Let's begin with the target, an HTH araC/xylS-type domain-containing protein, whose family is best known for DNA-binding transcription regulators.

Target: MKEKRVSALNAEIAEKRRLMRAAYGKACISPTELAAEVGYSPHARFGDMWAQRNGIPPVQLGPRKRVYEIDLVAKAIVQARGMC

The binder is an antibody Fv, one heavy-chain and one light-chain variable domain, with each chain numbered sequentially from its first residue.

Starting design: VH: QVQLVQSGAEVKKPGSSVKVSCKASGGTFSDYAFSWVRQAPGQGLEWMGWIEPYTGEKNYAQKFQGRVIITADESSNTAYMELNSLKSEDTAVYYCAKWPDPTDDDGEFENHNALSIWGQGTMVTVSS VL: DIVLTQTPLSLPVSLGDQASISCRSSQSYDPFNPNRPVHWYLQKPGQSPKLLIYKVSNRDSGVPDRFSGSGSGTDFTLKISRVEAEDLGVYFCSQLGRPARITFGAGTKLELK

The predicted pose of the binder on its target:
């Protein structure tokens, strides 16, 4: 039962990763893209806040430029849905 | 409270460019995200692109990729939309609009993605 | 890109009628986000569009309670319980898609018979 539930969760994560990679066409998304993905206004501040709340570290590219790995975001989205 | 005031109507010839301005008053400009939407006479709304001035990040509709340039100037609290290589079918009213600010609610975030405030529109007529 | 299909495109009414406008989204292909917020705008003659309803069912400030929004999944509805003259104009649904791109429906013109 535990192994079956873990396998189903992993399959859902893998599917969400595929959907996001296909939609964005890249491995990382900006904070504004992250905000939009989870239903917020496309403000960098909302994306950064969501990532921090979900323990997703940024990849810092410059003083005001950071991105988030789709594979981590997708996993967090699927896991947050399951917490209800 | 927040107002978006756009530049005046313009008449342009085919092949030229137009740059429409959208000046924001009230609030904190770096907290805004702006979208540009146009409407040809008797037609629906057509999204063109957006900019987030704090990061400078932009996203353009594919139809306008390569012809549209969206910019923001924090020092003047003004967003701009420039459309190049104008054709008669670019005759339209051009609107700027903004999403809610991240911290514009009393103690709570406004975390929806509807365009909450619209400018008055700028008529651009392209005629030979 | 998302396609939002509004029906009807023209809705002739008498004042006092109930009106119903449908918006159907093509975005049903993500089982992890089966419900994406749809928003409604009203553009009265000669005016800019104005936000009417956000996140499916939330009325913007100053919007009368005769306006109601509902829906889930891919099917969304705007209802006006008793049409008044000030309600005439074009209604647009919209959705922020993936990537973060806005799509509008074609519009529904609410007009007198």
């Amino acid at each position: 039962m535990k192994e079956k539930r873990v396998s189903a969760l992993n399959a859902e994560i893998a599917e969400k990763r595929r959907l996001m990679r296909a939609a964005y066409g890249k491995a990382c998304i900006s904070p504004t893209e992250l905000a939009a993905e989870v239903g917020y206004s496309p403000h960098a501040r909302f994306g950064d806040m969501w990532a921090q709340r979900n323990g997703i570290p940024p990849v810092q590219l410059g003083p005001r430029k950071r991105v988030y790995e789709i594979d981590l975001v997708a996993k967090a989205i699927v896991q947050a849905r399951g917490m209800c | 409270q927040v107002q978006l005031v756009q530049s005046g109507a313009e008449v342009k010839k085919p092949g030229s460019s137009v740059k429409v301005s959208c000046k924001a008053s009230g609030g904190t400009f770096s907290d805004y995200a702006f979208s540009w939407v146009r409407q040809a006479p008797g037609q629906g709304l057509e999204w063109m692109g957006w900019i987030e001035p704090y990061t400078g990040e932009k996203n353009y509709a594919q139809k306008f990729q390569g012809r549209v340039i969206i910019t923001a100037d924090e020092s003047s609290n003004t967003a701009y939309m420039e459309l190049n290589s104008l054709k008669s079918e670019d005759t339209a009213v051009y609107y700027c609009a903004k999403w809610p600010d991240p911290t514009d609610d009393d103690g709570e975030f406004e975390n929806h993605n509807a365009l909450s405030i619209w400018g008055q529109g700028t008529m651009v007529t392209v005629s030979s | 890109d998302i396609v939002l299909t509004q029906t009807p495109l023209s809705l002739p009414v008498s004042l006092g009628d109930q009106a119903s406008i449908s918006c159907r989204s093509s975005q049903s292909y993500d089982p992890f986000n089966p419900n994406r917020p749809v928003h409604w705008y009203l553009q009265k003659p000669g005016q800019s569009p104005k936000l009417l309803i956000y996140k499916v069912s939330n009325r913007d400030s100053g919007v009368p309670d005769r306006f109601s929004g509902s829906g889930s999944g891919t099917d969304f509805t705007l209802k006006i319980s008793r049409v008044e003259a000030e309600d005439l104009g074009v209604y647009f649904c919209s959705q922020l898609g993936r990537p973060a791109r806005i799509t509008f429906g074609a519009g529904t013109k609410l007009e007198l018979k």

The structures and the effects of the edits are computed by a prediction model, not measured in the lab.

The starting design straddles a helical surface and a neighboring loop. On the heavy-chain side, W50, E52 and E57 gather around the target's T32, while W99 and H112 meet the loop at S41 and P42, and P102 and F109 reach F46. On the light-chain side, F32 lies among the target's E12, E15, K16, V78 and R81, R36 and R98 pair with E37, and D30 pairs with K16. This is our first baseline. Each variant is built on the current baseline, which moves only when a variant is predicted to improve on it.

The first variant joins light-chain D30N + F32Y. D30 forms a salt bridge with the target's K16, and F32 fills the patch just described. The pair is predicted to be damaging, so the baseline stays. N30 loses the salt bridge, and Y32 keeps only E12. A likely contributor is the lost charge opposite K16, though the edits aren't separated.

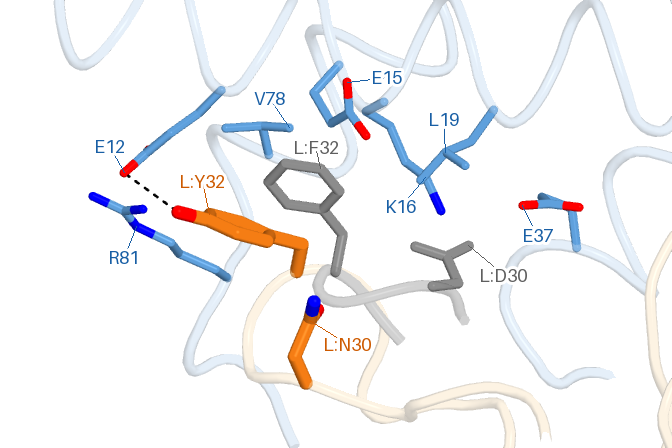
Light-chain F32Y and D30N beside target residues E12, K16, E37, V78 and R81, with old side chains gray, new ones orange and the target's blue. Each close-up shows one of several predicted models, with close polar atoms joined by dashes; the description keeps to bonds found in a majority of the models.

Next come heavy-chain E52D + W99V + P102D and light-chain F32L. E52 touches the target's T32 and H43, W99 touches S41 and P42, and P102 touches H43 and F46. This variant is expected to reduce affinity, and the baseline holds. D52 actually gains hydrogen bonds, including one to the backbone of A44, but V99 keeps only S41, L32 keeps E12, and D102 loses its contacts. One plausible cost is a charged side chain replacing a nonpolar one near F46.

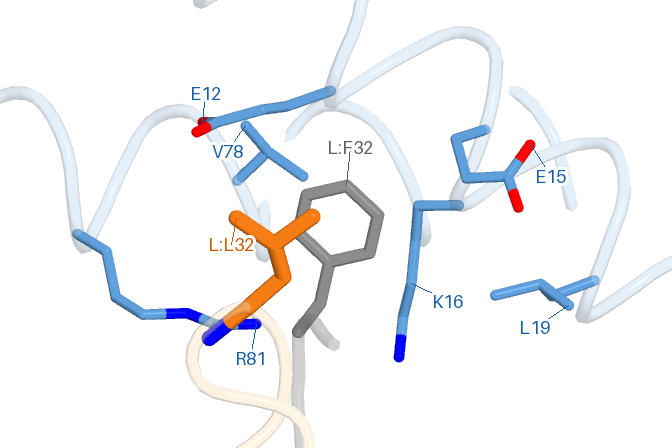
Light-chain F32L beside target residues E12, E15, K16, V78 and R81.

Now heavy-chain E57S + E110L with light-chain F32W. E57 hydrogen-bonds to the target's S30 and T32, close to the like charge of E33; E110 makes no lasting contact. The prediction is damaging, and the baseline is unchanged. W32 keeps every neighbor of F32, and L110 only grazes F46. S57 keeps T32 but loses S30, which may matter, though the contacts don't settle it.

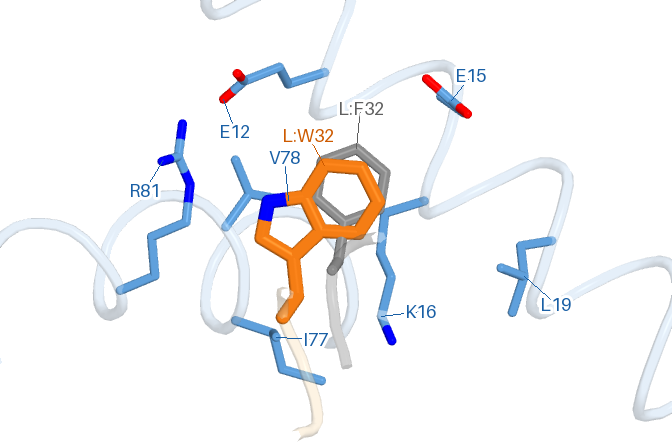
Light-chain F32W beside target residues E12, E15, K16, V78 and R81.

The following variant pairs heavy-chain E52R with light-chain R36H. R36 holds a salt bridge with the target's E37. Together the edits are predicted to be damaging, so neither is kept. R52 still reaches T32 but not H43, while H36 finds no partner. Losing the charge pair with E37 is a reasonable suspect.

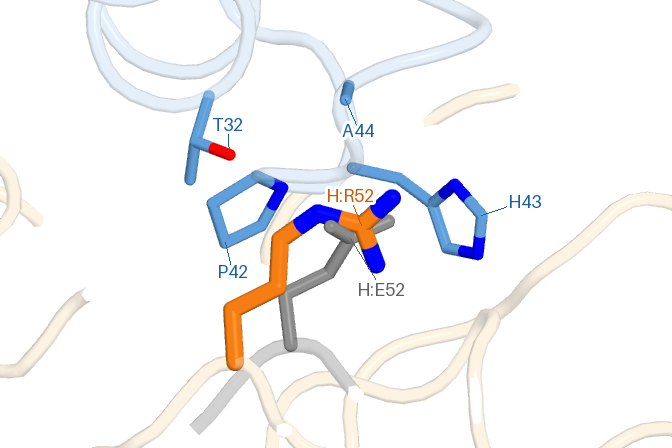
Heavy-chain E52R beside target residues T32, P42, H43 and A44.

We turn to heavy-chain Y32I with light-chain F32I + L96P + R98K. Heavy-chain Y32 only brushes the target's H43, L96 touches A36, and R98 contacts A23, Y24 and E37, with a salt bridge to the last. The set is predicted to be tolerated, with no clear gain, and the baseline stays. I32 on the light chain keeps E12, K16 and V78, P96 loses A36, and K98 keeps the salt bridge. That fits a swap that preserves a nonpolar residue at 32 and a positive charge at 98.

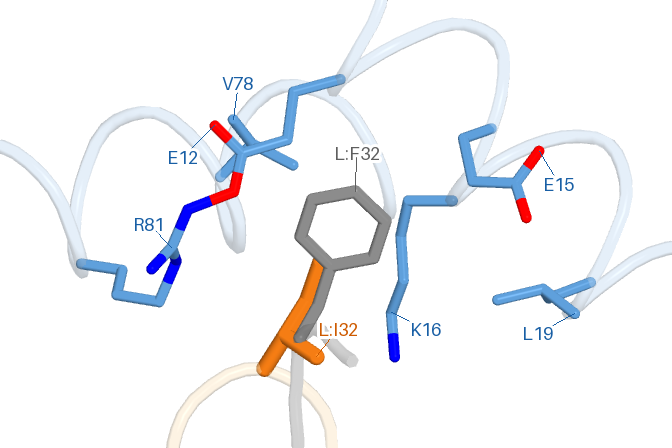
Light-chain F32I beside target residues E12, E15, K16, V78 and R81.

Heavy-chain A33I + P102E is next. A33 sits against the target's H43, and P102 against H43 and F46. This pair is expected to reduce affinity; the baseline stands. I33 adds P42, yet E102 drops H43 and only grazes F46. As with the aspartate tried there, a charge may suit this spot poorly.

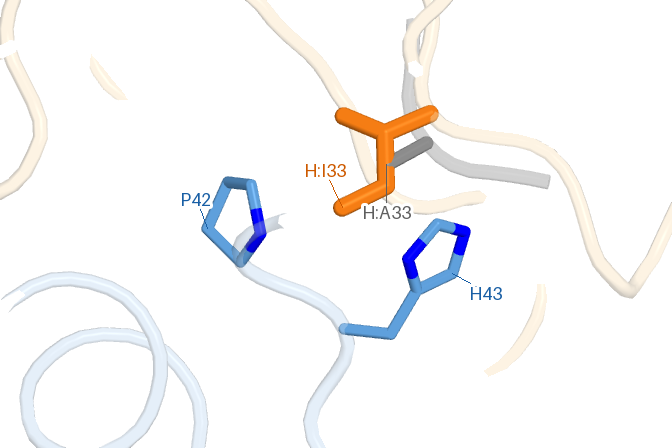
Heavy-chain A33I beside target residues P42 and H43.

Another variant combines heavy-chain N111H with light-chain F32W. N111 touches the target's Y40. The pair is predicted to be tolerated, leaving the baseline in place. H111 shifts to F46, while W32 keeps all of F32's neighbors and adds hydrogen bonds to E12 and R81. One aromatic side chain standing in for another probably explains the small effect at light-chain 32.

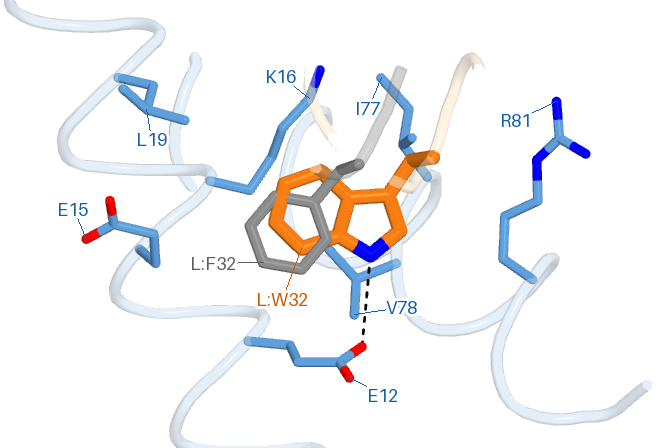
Light-chain F32W beside target residues E12, E15, K16, V78 and R81.

Four heavy-chain edits follow: W99F + D106P + N111Y + H112N. H112 bonds through its backbone to the target's S41, and D106 has no steady partner. The outcome is again predicted to be tolerated, and the baseline remains. F99 keeps P42, P106 gains Y40 and F46, and Y111 touches G39 and Y40, but N112 gives up the bonds to S41. Gains and losses may roughly cancel.

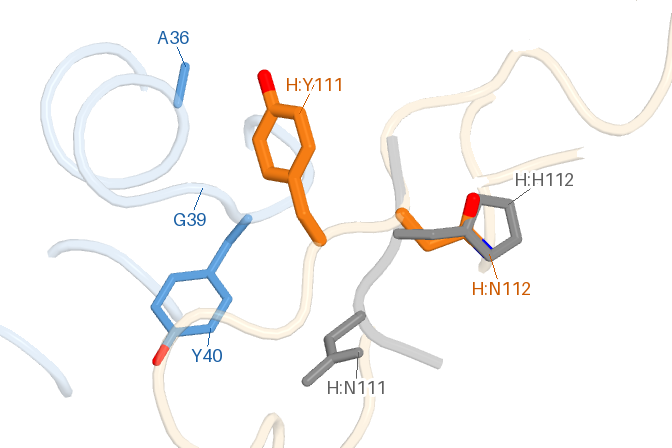
Heavy-chain N111Y and H112N beside target residues A36, G39 and Y40, with the old binder laid onto the new pose.

Now heavy-chain Y54R + E57R with light-chain Y29F + A100S. Y54 contacts the target's R64 and bonds to it through its backbone; Y29 has no lasting contact, and A100 merely brushes A36. This variant is predicted to be strongly damaging, and the baseline is kept. The model finds no binding pose it trusts, so there are no new contacts to interpret. Two added positive charges, one of them near R64, may contribute.

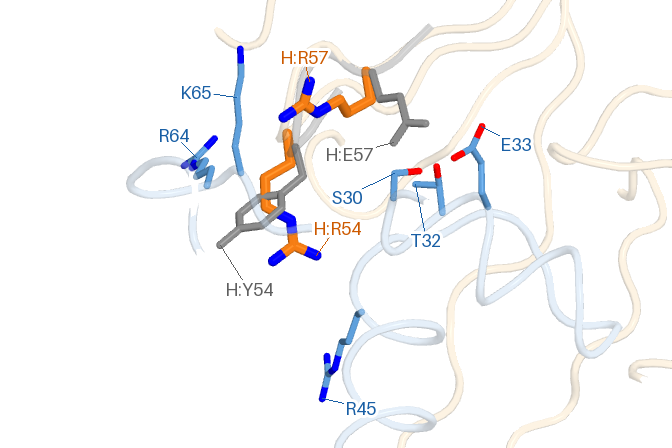
Heavy-chain E57R and Y54R beside target residues S30, T32, E33 and R64, with the variant laid onto the earlier design's pose.

Heavy-chain T103S + N111D joins light-chain P31A. T103 lightly meets the target's R45, and P31's backbone hydrogen-bonds to R81. The trio is predicted to be damaging, so the baseline persists. D111 still touches Y40, S103 has no steady contact, and A31 loses the R81 bond. That lost bond may be part of the cost.

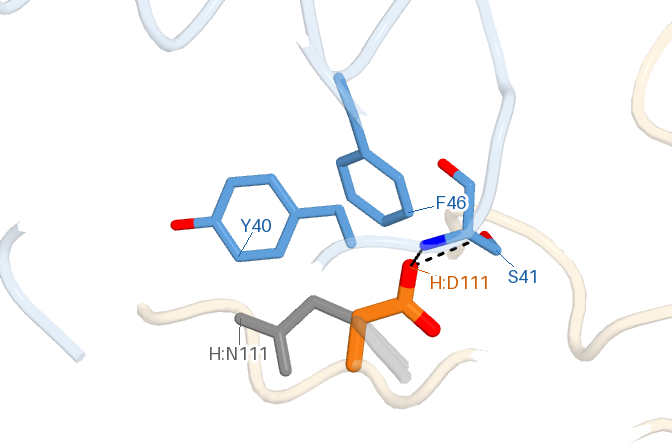
Heavy-chain N111D beside target residues Y40, S41 and F46.

Consider heavy-chain Y54L with light-chain F32L. The old residues contact the target's R64 and the E12-to-R81 patch, respectively. The pair is expected to reduce affinity, and the baseline doesn't move. L54 loses R64 altogether, while L32 keeps everything but R81. Replacing tyrosine with a smaller, purely nonpolar side chain may be what hurts.

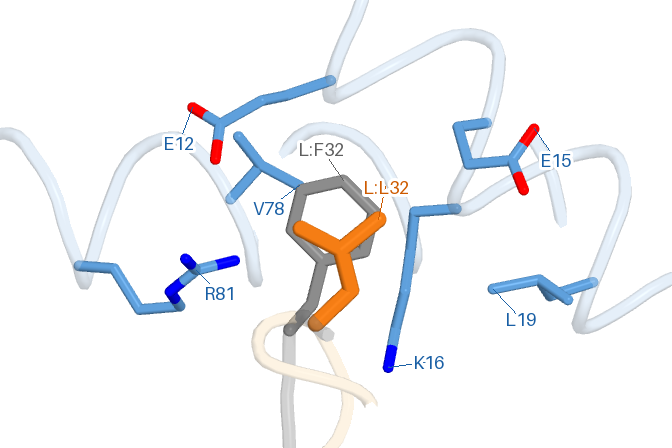
Light-chain F32L beside target residues E12, E15, K16, V78 and R81.

The next variant is all heavy-chain: E52D + W99Y + N111Y. Here E52 touches the target's T32 and H43, W99 touches S41 and P42, and N111 touches Y40. Together they are predicted to be advantageous, and this variant becomes the baseline. D52 hydrogen-bonds to T32 and the backbone of A44, Y99 keeps both old neighbors, and Y111 adds F46 and M49. The larger aromatic at 111 likely helps, but the three edits share the credit.

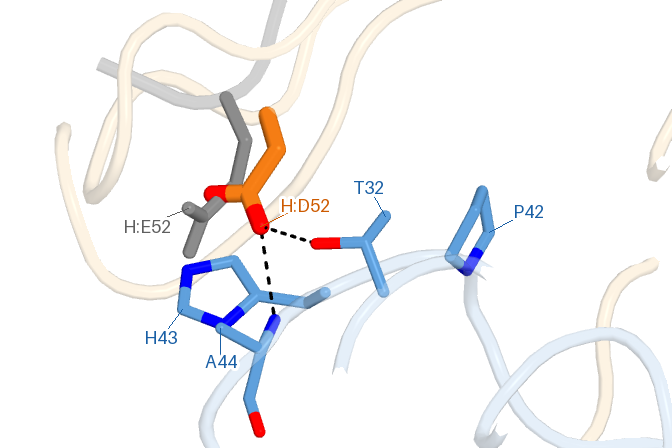
Heavy-chain E52D beside target residues T32, P42, H43 and A44.

On that baseline we try heavy-chain Y54F + light-chain F32Q. Y54 now touches the target's H43, and F32 touches E12, K16 and V78. The prediction is strongly damaging, and the baseline stays. F54 keeps H43, while Q32 only grazes R81. A polar side chain is probably a poor substitute in the light-chain patch.

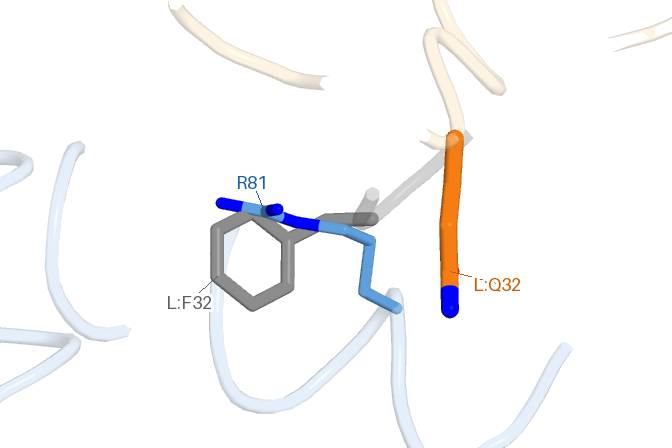
Light-chain F32Q beside target residue R81, with the old binder laid onto the new pose.

Next, heavy-chain Y32H + D52W and light-chain P31W + A100W. D52 carries the bonds to the target's T32 and A44; the other three residues make only glancing contacts. This variant is predicted to be strongly damaging, and nothing is adopted. No trusted pose emerges, so contacts can't assign blame. Three bulky tryptophans may simply be hard to fit.

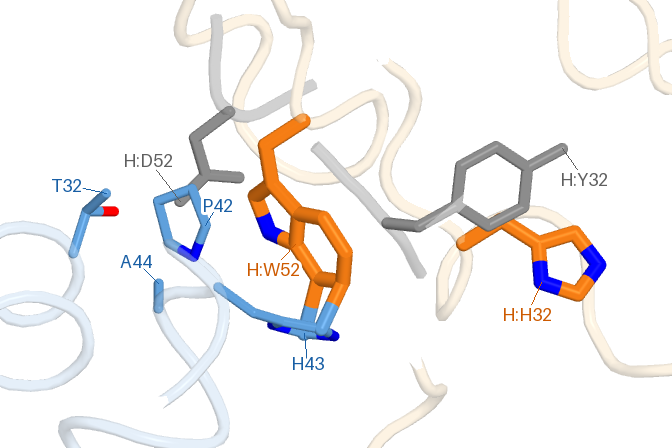
Heavy-chain D52W and Y32H beside target residues T32, P42, H43 and A44.

Heavy-chain Y32H + A33T comes next. Y32 grazes the target's H43, and A33 touches P42. The pair is predicted to be advantageous and becomes the baseline. H32 has no steady contact, whereas T33 keeps P42 and hydrogen-bonds to its backbone. Threonine's polar hydroxyl, absent from alanine, likely helps.

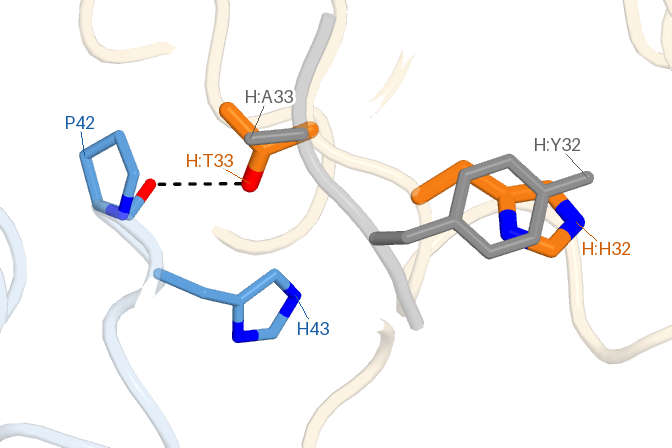
Heavy-chain A33T and Y32H beside target residues P42 and H43.

Now heavy-chain E108P with light-chain N35G + R98Y + P99A. R98 contacts the target's A23, Y24 and E37 but lies near the like charge of K16; P99 touches Y24; E108 and N35 have no steady partners. The set is expected to enhance affinity, and it becomes the baseline. Y98 gives up the salt bridge but adds M20, while the backbones of G35 and A99 bond to E37 and Y24. P108 still touches nothing. An uncharged aromatic may suit this mostly nonpolar spot, though no single edit is isolated.

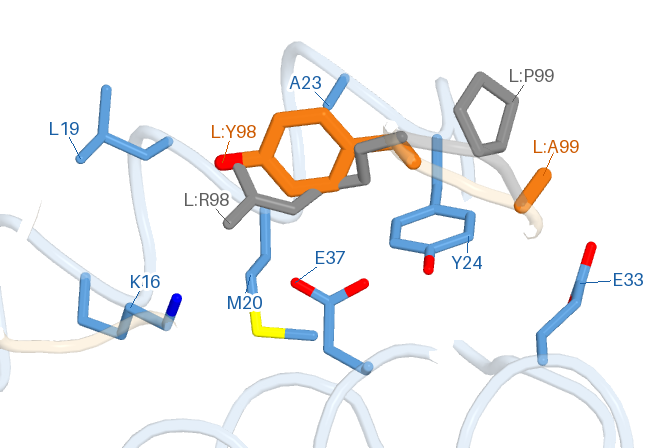
Light-chain R98Y and P99A beside target residues K16, M20, A23, Y24 and E37.

Finally, heavy-chain Y99F meets light-chain F32L + L96V. Y99 touches the target's S41 and P42, F32 touches E12, K16, V78 and R81, and L96 brushes A36. The variant is predicted to be tolerated, without a gain, so the baseline stays. F99 keeps P42, L32 keeps V78 and R81, and V96 loses A36. All three replacements remain nonpolar, which may limit the cost.

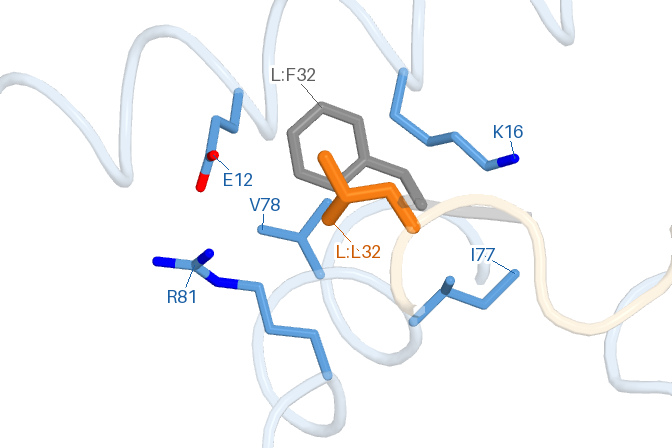
Light-chain F32L beside target residues E12, K16, V78 and R81.

The best design overall is therefore the baseline set by the E108P + N35G + R98Y + P99A variant, predicted to be far better than the start.

Final design: VH: QVQLVQSGAEVKKPGSSVKVSCKASGGTFSDHTFSWVRQAPGQGLEWMGWIDPYTGEKNYAQKFQGRVIITADESSNTAYMELNSLKSEDTAVYYCAKYPDPTDDDGPFEYHNALSIWGQGTMVTVSS VL: DIVLTQTPLSLPVSLGDQASISCRSSQSYDPFNPGRPVHWYLQKPGQSPKLLIYKVSNRDSGVPDRFSGSGSGTDFTLKISRVEAEDLGVYFCSQLGYAARITFGAGTKLELK

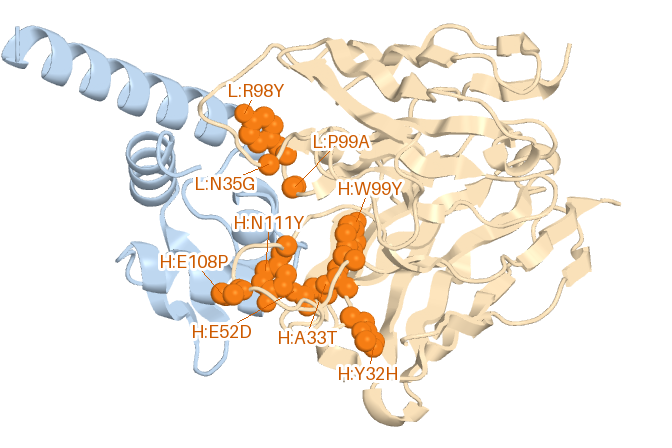
The whole final complex, with the target pale blue, the binder pale orange and the side chains that differ from the start as orange spheres.

So what does this target want from a binder? For the loop from S41 to F46, the predictions favor heavy-chain aromatics at 99 and 111, a threonine at 33, and proline at 102, where both acids tried fall in damaging variants. At heavy-chain 52, a short acid can reach T32 and the backbone of A44, though aspartate appears in both a damaging and an advantageous variant; arginine and tryptophan appear only in damaging ones. Tyrosine at 54 and glutamate at 57 are best left alone, since every variant that changes them is predicted to be damaging.

On the helices, light-chain 32 wants a sizable nonpolar side chain. Tryptophan, isoleucine and leucine are each tolerated in some company, but nothing tried there improves on phenylalanine, and the polar glutamine sits in a strongly damaging pair. Light-chain 98 favors tyrosine against M20, A23 and Y24, while R36 supplies the positive charge for E37. Keep D30 opposite K16, too. Most of these edits travel together, so treat each preference as a lead to test alone.